A glutamate projects from a helix of PerR, the peroxide-responsive repressor of Eubacteriales, with a tryptophan as its neighbor. It belongs to a site assembled from helices, strands and short loops, where charged side chains lie among hydrophobic ones. The binder considered here is an antibody Fv, with residues numbered sequentially along each chain. Every statement about binding is inferred from computed structures, and nothing has been measured.

The target sequence: MKYSRQRRLILDIVKSNPVHPTAEWVYQQAREEMPSIGIATVYRNLNALSNIGEIERISSADGIDRFDGNAAEHYHMQCCKCGKLIDLKAKDTAALEELRKVINTTFDVAGEDITVTTTLLRGVCDKCADTKN

The starting binder: VH: EVQLQESGPSLVKPSQTLSLTCSVTGDSITYDYWSWIRKFPGNKLEYMGYINPKGKTYYHPSLKSRISITRDTSKNQYYLQLNSVTTEDTATYYCASGFGYVWGAGTTVTVSS VL: DIVLTQSPATLSVTPGDSVSLSCRASQSVDIGLHWYQQKSHESPRLLIKYADDRISGIPSRFSGSGSGTDFTLSINSVETEDFGMYFCQQLEVDPHTFGGGTKLEIK

Here is the predicted structure of the unmutated complex.
Amino acid sequence: MKYSRQRRLILDIVKSNPVHPTAEWVYQQAREEMPSIGIATVYRNLNALSNIGEIERISSADGIDRFDGNAAEHYHMQCCKCGKLIDLKAKDTAALEELRKVINTTFDVAGEDITVTTTLLRGVCDKCADTKN
Amino acid sequence: EVQLQESGPSLVKPSQTLSLTCSVTGDSITYDYWSWIRKFPGNKLEYMGYINPKGKTYYHPSLKSRISITRDTSKNQYYLQLNSVTTEDTATYYCASGFGYVWGAGTTVTVSS
Amino acid sequence: DIVLTQSPATLSVTPGDSVSLSCRASQSVDIGLHWYQQKSHESPRLLIKYADDRISGIPSRFSGSGSGTDFTLSINSVETEDFGMYFCQQLEVDPHTFGGGTKLEIK
Repeated sequence: MKYSRQRRLILDIVKSNPVHPTAEWVYQQAREEMPSIGIATVYRNLNALSNIGEIERISSADGIDRFDGNAAEHYHMQCCKCGKLIDLKAKDTAALEELRKVINTTFDVAGEDITVTTTLLRGVCDKCADTKN
Repeated sequence: EVQLQESGPSLVKPSQTLSLTCSVTGDSITYDYWSWIRKFPGNKLEYMGYINPKGKTYYHPSLKSRISITRDTSKNQYYLQLNSVTTEDTATYYCASGFGYVWGAGTTVTVSS
Repeated sequence: DIVLTQSPATLSVTPGDSVSLSCRASQSVDIGLHWYQQKSHESPRLLIKYADDRISGIPSRFSGSGSGTDFTLSINSVETEDFGMYFCQQLEVDPHTFGGGTKLEIK
């Protein structure tokens, strides 16, 4: 797909940001480079980029969408104390393969190979766990 | 997840300053837009303004001479200050995340002598 | 400022009816339009973001459509809990503005 200046800017904002931003946050950053950009344009491009797999749209428990510039298969944890989305890194690829096998054998989905694009988990992040010490 | 709660006086006299606090839980206020919206008697809604992730504000033009929106990221709170109020400022005041994703419960403020 | 005109002002219906609520903008707002429900003594609840994107947890009987200047909120088979006020909001052009609302009431 040929990217407009607006779509390239939006993609760059999402990919360069370690935080999983909301559409509104991306809009704020985009307006610094393109003051005339509208939030509808930002939202449409985020969806278009998600639909083609360049970024991942994550619907969290609060119903607000966040966008991850890392579209590779991975897991997220939302901290139940501070609300932050955290990328979970597997200890090794063998562990991920075993988890994928368990997912594919656990659910009653006839004749389909389940592919994980993203999964949202809940827990306590390291920063919030440390404040209890 | 995100919860917002307004606090402040329910009665303010004309010419005084209305000050409201929005307390936010479930997310840090640093990384989003945070808005003040009011609902007049008769169900008319007015978007008053916001503070953005960099602490920069936008105010409705009709209010720009009297309004101030500030935040304290260490307390996870943001604030509305409306100077020189009149009876026309009687309304229910809401804080909201983004441009309206999640709303606080609202606080009714009456401006009366 | 962009004026949002909601019609009708009041809809009187029986539970089980299907209804459509209109929001028309004085100039294009693209898909930058949200739909809210506000029941008596409650704060507004976001139903549909960006014209047609239903919020997680909102019943599937609610749907949004439109772009540009003409927008519709549809409710298939109204339930008793659906009665209340419905507002549209445009967020494409500063200042953000709201429609005057549609009251959905029991017939």

Binder residues are marked heavy or light, and unmarked residues belong to the target. In the starting model, the heavy chain gathers aromatic rings around the glutamate, E24, and reaches across to R66. The light chain covers the helix bearing I39, A40, Y43 and R44, along with the strand residues R57 and D65. Each variant carries one substitution and is compared with the incumbent, the best design so far.

Changing Y to F at position 33 of the heavy chain brings no appreciable predicted change from the starting design, which remains the incumbent. In CDR-H1, the tyrosine lies against E24, Y27 and Q28. Phenylalanine keeps E24 and Q28 but gives up Y27, while light L91 loses touch with I39. The hydroxyl appears dispensable in this setting.

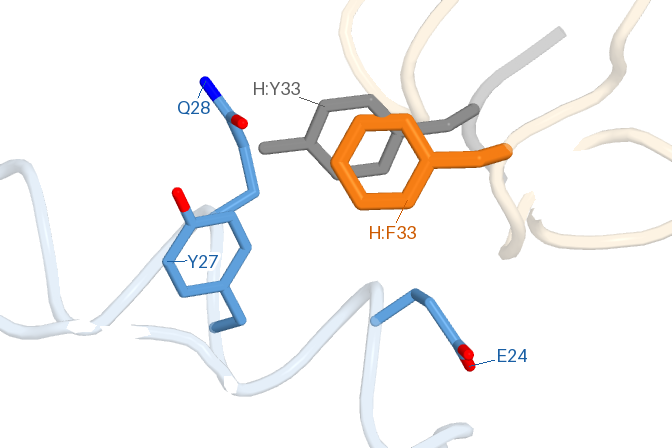
Heavy Y to F at position 33 beside E24, Y27 and Q28, with the old side chain gray, the new one orange and target residues blue. In every panel, a dashed line is a polar contact in that particular model; only those that persist from model to model count as bonds in the text.

The binder with D to N at position 32 of the heavy chain is predicted to outbind the incumbent, and takes its place. The CDR-H1 aspartate holds a negative charge close to E24. Asparagine, similar in shape but neutral, only grazes E24 and I64, so the likely benefit is relief from repulsion. The heavy chain also settles against the loop at D62 and G63: heavy V2 makes a backbone hydrogen bond to D62, heavy V102 rests on that residue, and heavy Y101 reaches G63. Some packing against Y27 and Q28 is lost in exchange.

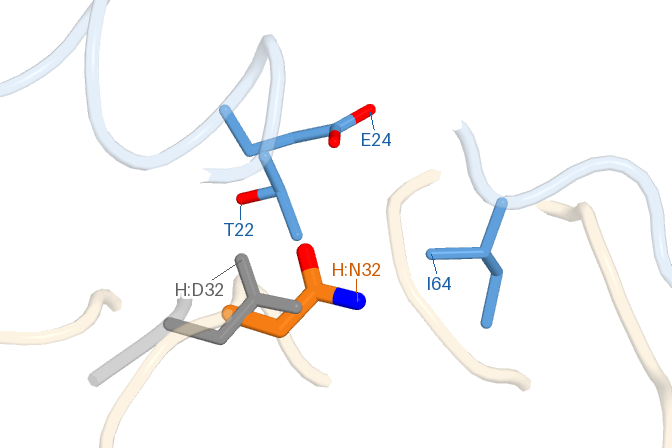
Heavy D to N at position 32, with T22, E24 and I64.

With N to Y at position 52 of the heavy chain, predicted engagement of the target wanes. In the incumbent, this CDR-H2 asparagine hydrogen-bonds to Q28, a natural pairing of amides. Tyrosine merely leans on Q28, and heavy V2 and heavy V102 let go of D62. The larger ring may shift the heavy chain while sacrificing a well-placed polar contact.

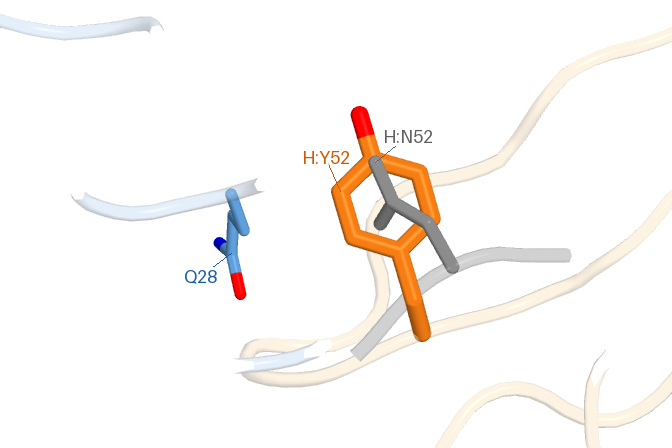
Heavy N to Y at position 52, with Q28.

Modelled binding deteriorates after E to M at position 92 of the light chain. The CDR-L3 glutamate accepts a hydrogen bond from the backbone of A40, near the start of a helix. Backbone NH groups in such places often lack partners and welcome a carboxylate. Methionine has comparable reach but is a poor acceptor, and it only skims G38, I39 and A40.

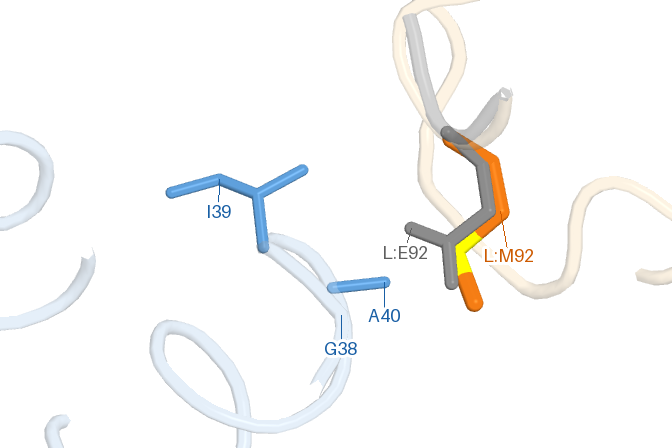
Light E to M at position 92, with G38, I39 and A40.

Changing D to Q at position 27 of the heavy chain is a predicted regression from the incumbent. The aspartate, in CDR-H1, forms a salt bridge with R66. Glutamine makes only glancing contact with I64, R66 and the stretch from K81 to G83. Loss of the charge pair is the simplest explanation, although the side chain also grows longer.

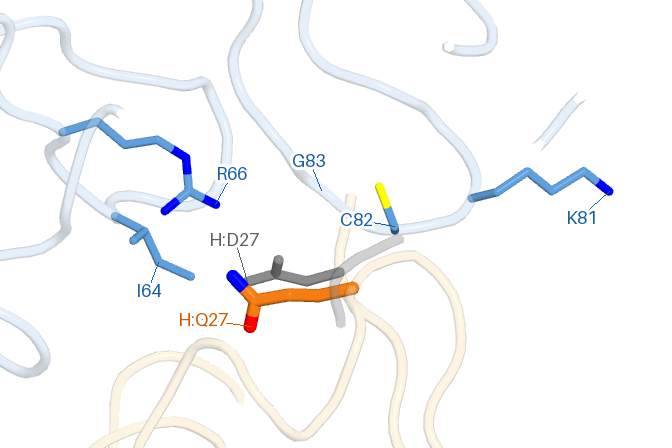
Heavy D to Q at position 27, with I64, R66, K81, C82 and G83.

The binder with K to L at position 49 of the light chain is predicted to underperform the incumbent by a wide margin. Although a framework residue, the lysine is deeply involved: it lies along Y43, hydrogen-bonds to the backbone of G63 and pairs with D65, despite the positive charge of R57 nearby. Leucine could offer only the hydrophobic part of this arrangement. The variant yields no reliable model of the complex, so its own contacts cannot be described.

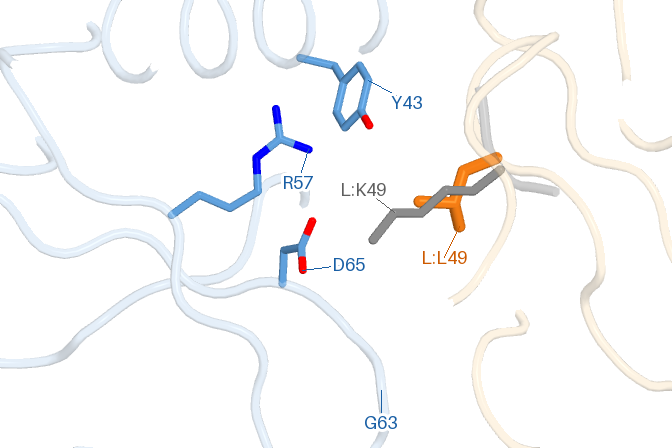
Light K to L at position 49, with Y43, R57, G63 and D65.

With K to H at position 49 of the light chain, computed engagement falls steeply. Histidine is polar, but it is shorter than lysine and mostly uncharged at neutral pH. It scarcely meets Y43 and D65, and the salt bridge and backbone hydrogen bond disappear. Heavy Y101 and light I55 also leave G63, and heavy V102 leaves D62. Together with the leucine result, this suggests that a long, positively charged side chain helps hold the whole loop against the binder.

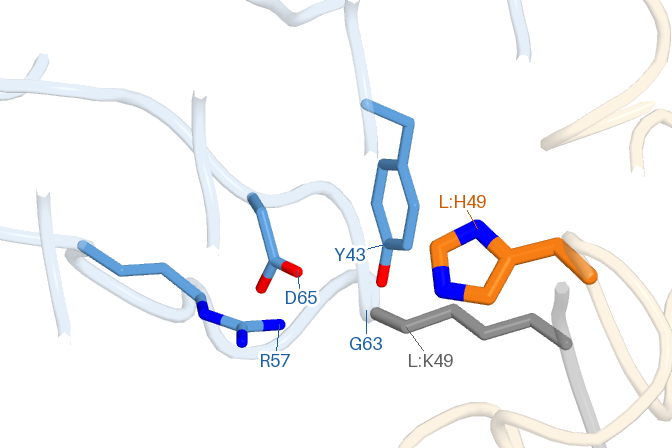
Light K to H at position 49, with Y43, R57, G63 and D65.

Predicted binding improves after Y to F at position 33 of the heavy chain, now made alongside heavy N32, and this variant becomes the incumbent. Here the tyrosine packs against E24 and Y27 and hydrogen-bonds to Q28. Phenylalanine lies instead against E24, W25 and Q28, while heavy V2 gains packing on D62 and the backbone of heavy Y31 bonds to R66. The same substitution was neutral earlier, when the ring did not reach W25. Its value evidently depends on context, perhaps because the neighboring asparagine allows a slightly different seating of the loop.

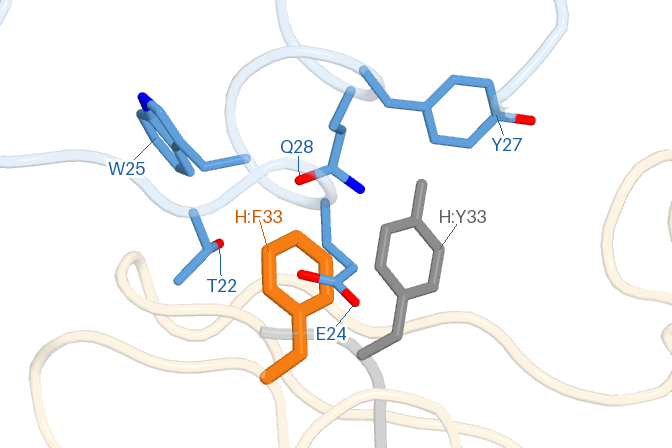
Heavy Y to F at position 33, with T22, E24, W25, Y27 and Q28.

Changing Y to R at position 101 of the heavy chain is a large predicted regression. The CDR-H3 tyrosine hydrogen-bonds to E24 and packs against E24, G63 and I64. Arginine looks like a good substitute, since it forms a salt bridge with E24, bonds to the G63 backbone and still touches G63 and I64. Elsewhere, however, heavy F33 leaves W25, heavy Y31 leaves R66 and heavy V2 leaves D62, while heavy K54 finds Q29 and E32. The new charge pairs apparently fail to compensate for the loss of the ring and the rearranged interface.

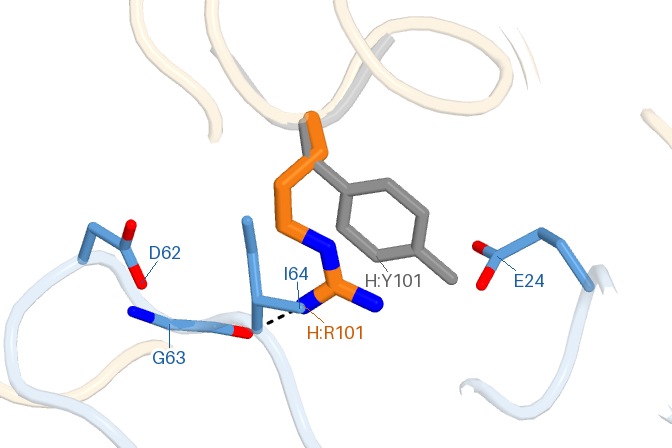
Heavy Y to R at position 101, with E24, D62, G63 and I64, the old binder laid onto the new pose.

The binder with Y to A at position 50 of the light chain is expected to underperform the incumbent badly. This CDR-L2 tyrosine spans I39 and Y43, whereas alanine reaches only Y43. The heavy chain shifts as well, gaining contacts with Y27 and E32 but losing hydrogen bonds to Q28 and R66. A broad ring probably serves both to cover the hydrophobic face of the helix and to steady the pose.

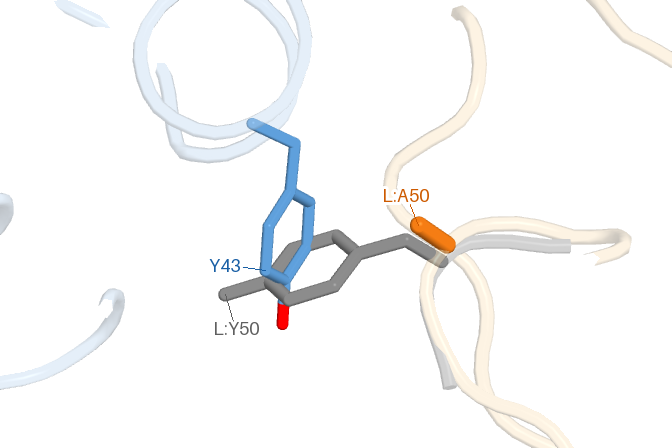
Light Y to A at position 50, with Y43, the old binder laid onto the new pose.

With D to E at position 53 of the light chain, predicted engagement intensifies, and the substitution is carried forward. Both acids, in CDR-L2, hydrogen-bond to Y43, form a salt bridge with R57 and sit near the like charge of D65. The unchanged contacts do not explain the gain. An extra methylene may simply let the carboxylate meet its partners with less strain.

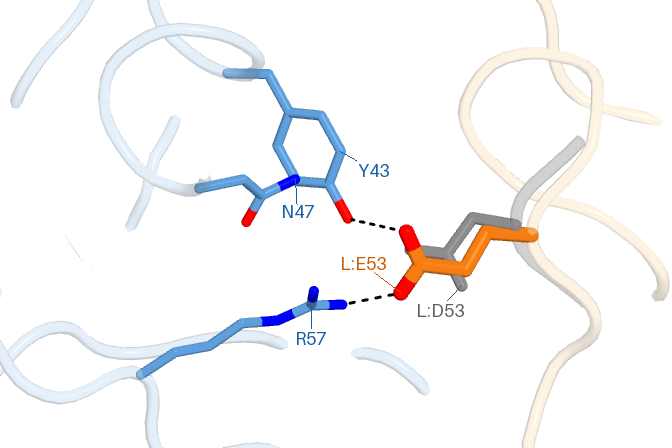
Light D to E at position 53, with Y43, N47 and R57.

Modelled binding remains comparable after Y to S at position 31 of the heavy chain, and the incumbent stands. This CDR-H1 residue hydrogen-bonds to R66 through its backbone, which serine does equally well. The ring seems to contribute little.

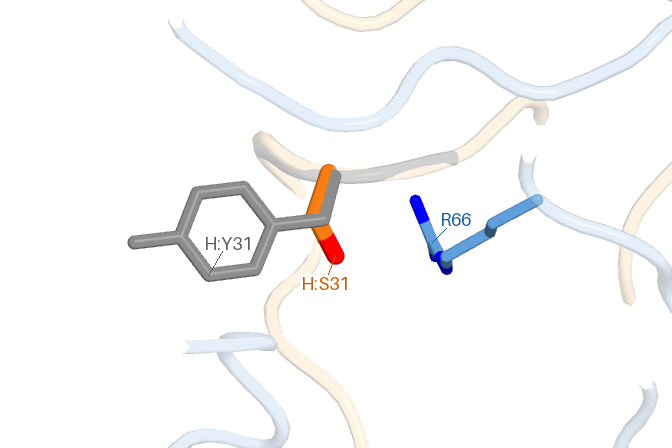
Heavy Y to S at position 31, with R66, the old binder laid onto the new pose.

Changing N to M at position 32 of the heavy chain is a predicted step back from the incumbent. Asparagine only brushes T22, I64 and R66, while methionine packs against I64. That added contact comes with the loss of both the salt bridge from heavy D27 and the backbone bond from heavy Y31 to R66. Neutrality alone is therefore unlikely to suffice here, and the longer side chain may push CDR-H1 away from the arginine.

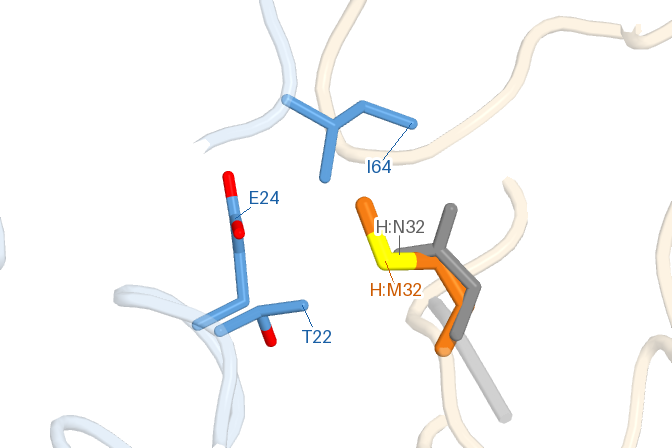
Heavy N to M at position 32, with T22, E24 and I64, the old binder laid onto the new pose.

The binder with Y to R at position 101 of the heavy chain, this time in the presence of light E53, is predicted to fall far short of the incumbent. In this model arginine abandons E24, bonding to the backbone of D62 and resting on I64. Heavy F33 loses W25 and Q28, and heavy D27 loses R66. Gains elsewhere, including a salt bridge from light D94 to R31, do not make up the difference. Arginine thus fares poorly whether or not it pairs with E24.

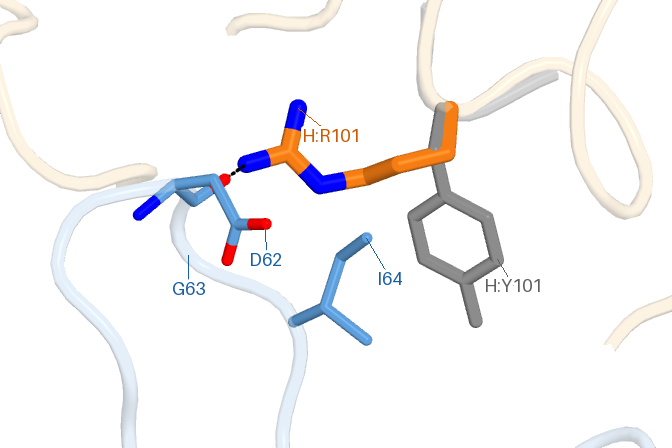
Heavy Y to R at position 101, with D62, G63 and I64, the old binder laid onto the new pose.

With Y to Q at position 101 of the heavy chain, computed engagement weakens. Glutamine preserves the hydrogen bond to E24 but none of the packing against E24, G63 and I64, and heavy E1 comes near the like charge of D62. Across the variants at this position, the tyrosine's advantage appears to be that it combines a hydrogen-bond donor with a flat, rigid surface.

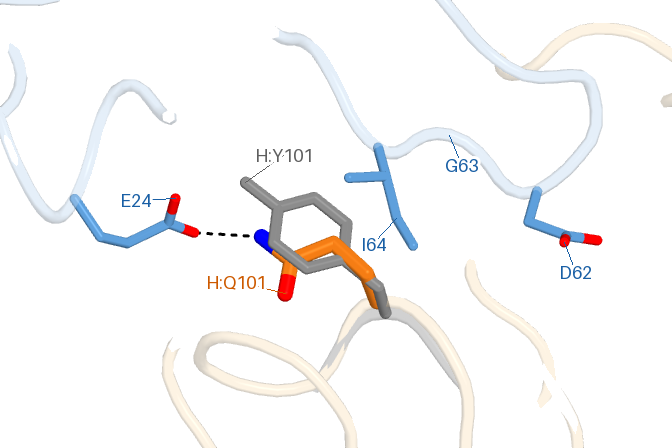
Heavy Y to Q at position 101, with E24, D62, G63 and I64.

Predicted binding deteriorates sharply after E to S at position 92 of the light chain. In the incumbent, glutamate lies over G38 and bonds to the A40 backbone. Serine can form hydrogen bonds, but it is uncharged and probably too short, making only faint contact with G38, I39 and A40. New packing between light E53 and Y43 does not rescue it.

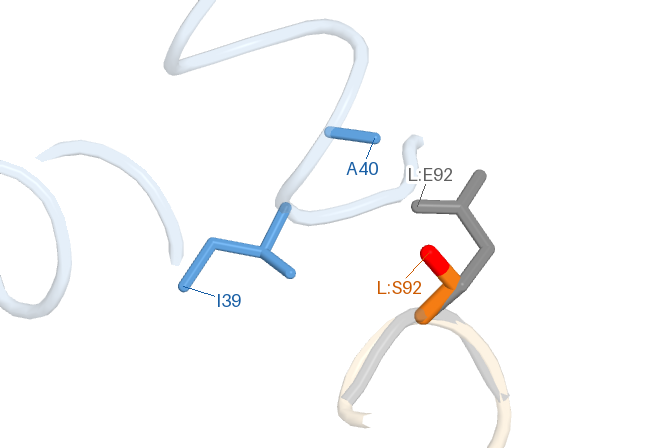
Light E to S at position 92, with I39 and A40, the old binder laid onto the new pose.

Changing E to W at position 92 of the light chain is a severe predicted regression. No dependable pose emerges, so the fate of the contacts with G38 and A40 is uncertain. An indole cannot stand in for the carboxylate as an acceptor, and it may also be too bulky. The failure of flexible, small and large replacements alike points to the missing carboxylate as the common cause.

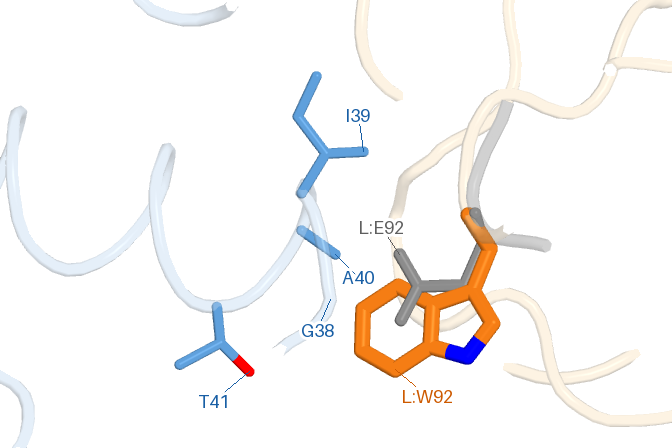
Light E to W at position 92, with G38, I39, A40 and T41, the variant laid onto the earlier design's pose.

The best design overall combines D to N at position 32 and Y to F at position 33 of the heavy chain with D to E at position 53 of the light chain. It is predicted to bind far better than the starting design, and its interface is modelled with confidence.

The final binder: VH: EVQLQESGPSLVKPSQTLSLTCSVTGDSITYNFWSWIRKFPGNKLEYMGYINPKGKTYYHPSLKSRISITRDTSKNQYYLQLNSVTTEDTATYYCASGFGYVWGAGTTVTVSS VL: DIVLTQSPATLSVTPGDSVSLSCRASQSVDIGLHWYQQKSHESPRLLIKYADERISGIPSRFSGSGSGTDFTLSINSVETEDFGMYFCQQLEVDPHTFGGGTKLEIK

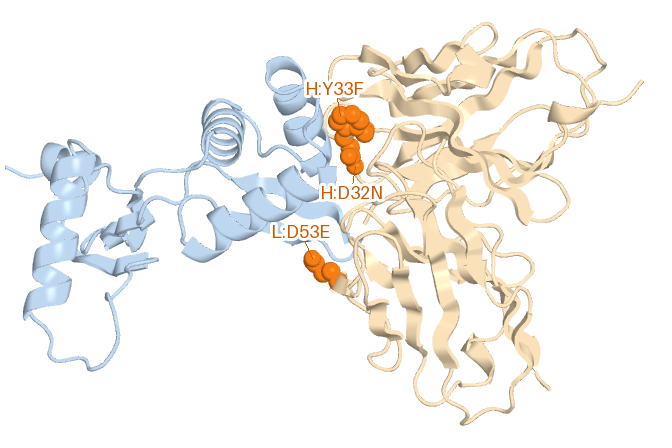
The final complex, with the target pale blue, the binder pale orange and the side chains that differ from the start shown as orange spheres.

Around E24, the predictions favor aromatic rings and no competing acid. They prefer tyrosine at heavy 101 to bond to the glutamate and cover G63 and I64, a compact neutral amide at heavy 32 and, alongside that amide, phenylalanine at heavy 33 to reach W25. Q28 is better served by asparagine than by tyrosine at heavy 52, and I39 and Y43 call for a broad ring at light 50. Among the charged positions, the models favor aspartate at heavy 27 for R66, lysine at light 49 for D65 and the G63 backbone, glutamate at light 53 for R57 and Y43, and glutamate at light 92 for the A40 backbone. Heavy 31, which acts through its own backbone, tolerates a small side chain. The predictions discourage neutralizing light 49, light 92 or heavy 27, adding bulk at heavy 32 or 52, and giving up the rings at heavy 101 or light 50, even where a new salt bridge is on offer.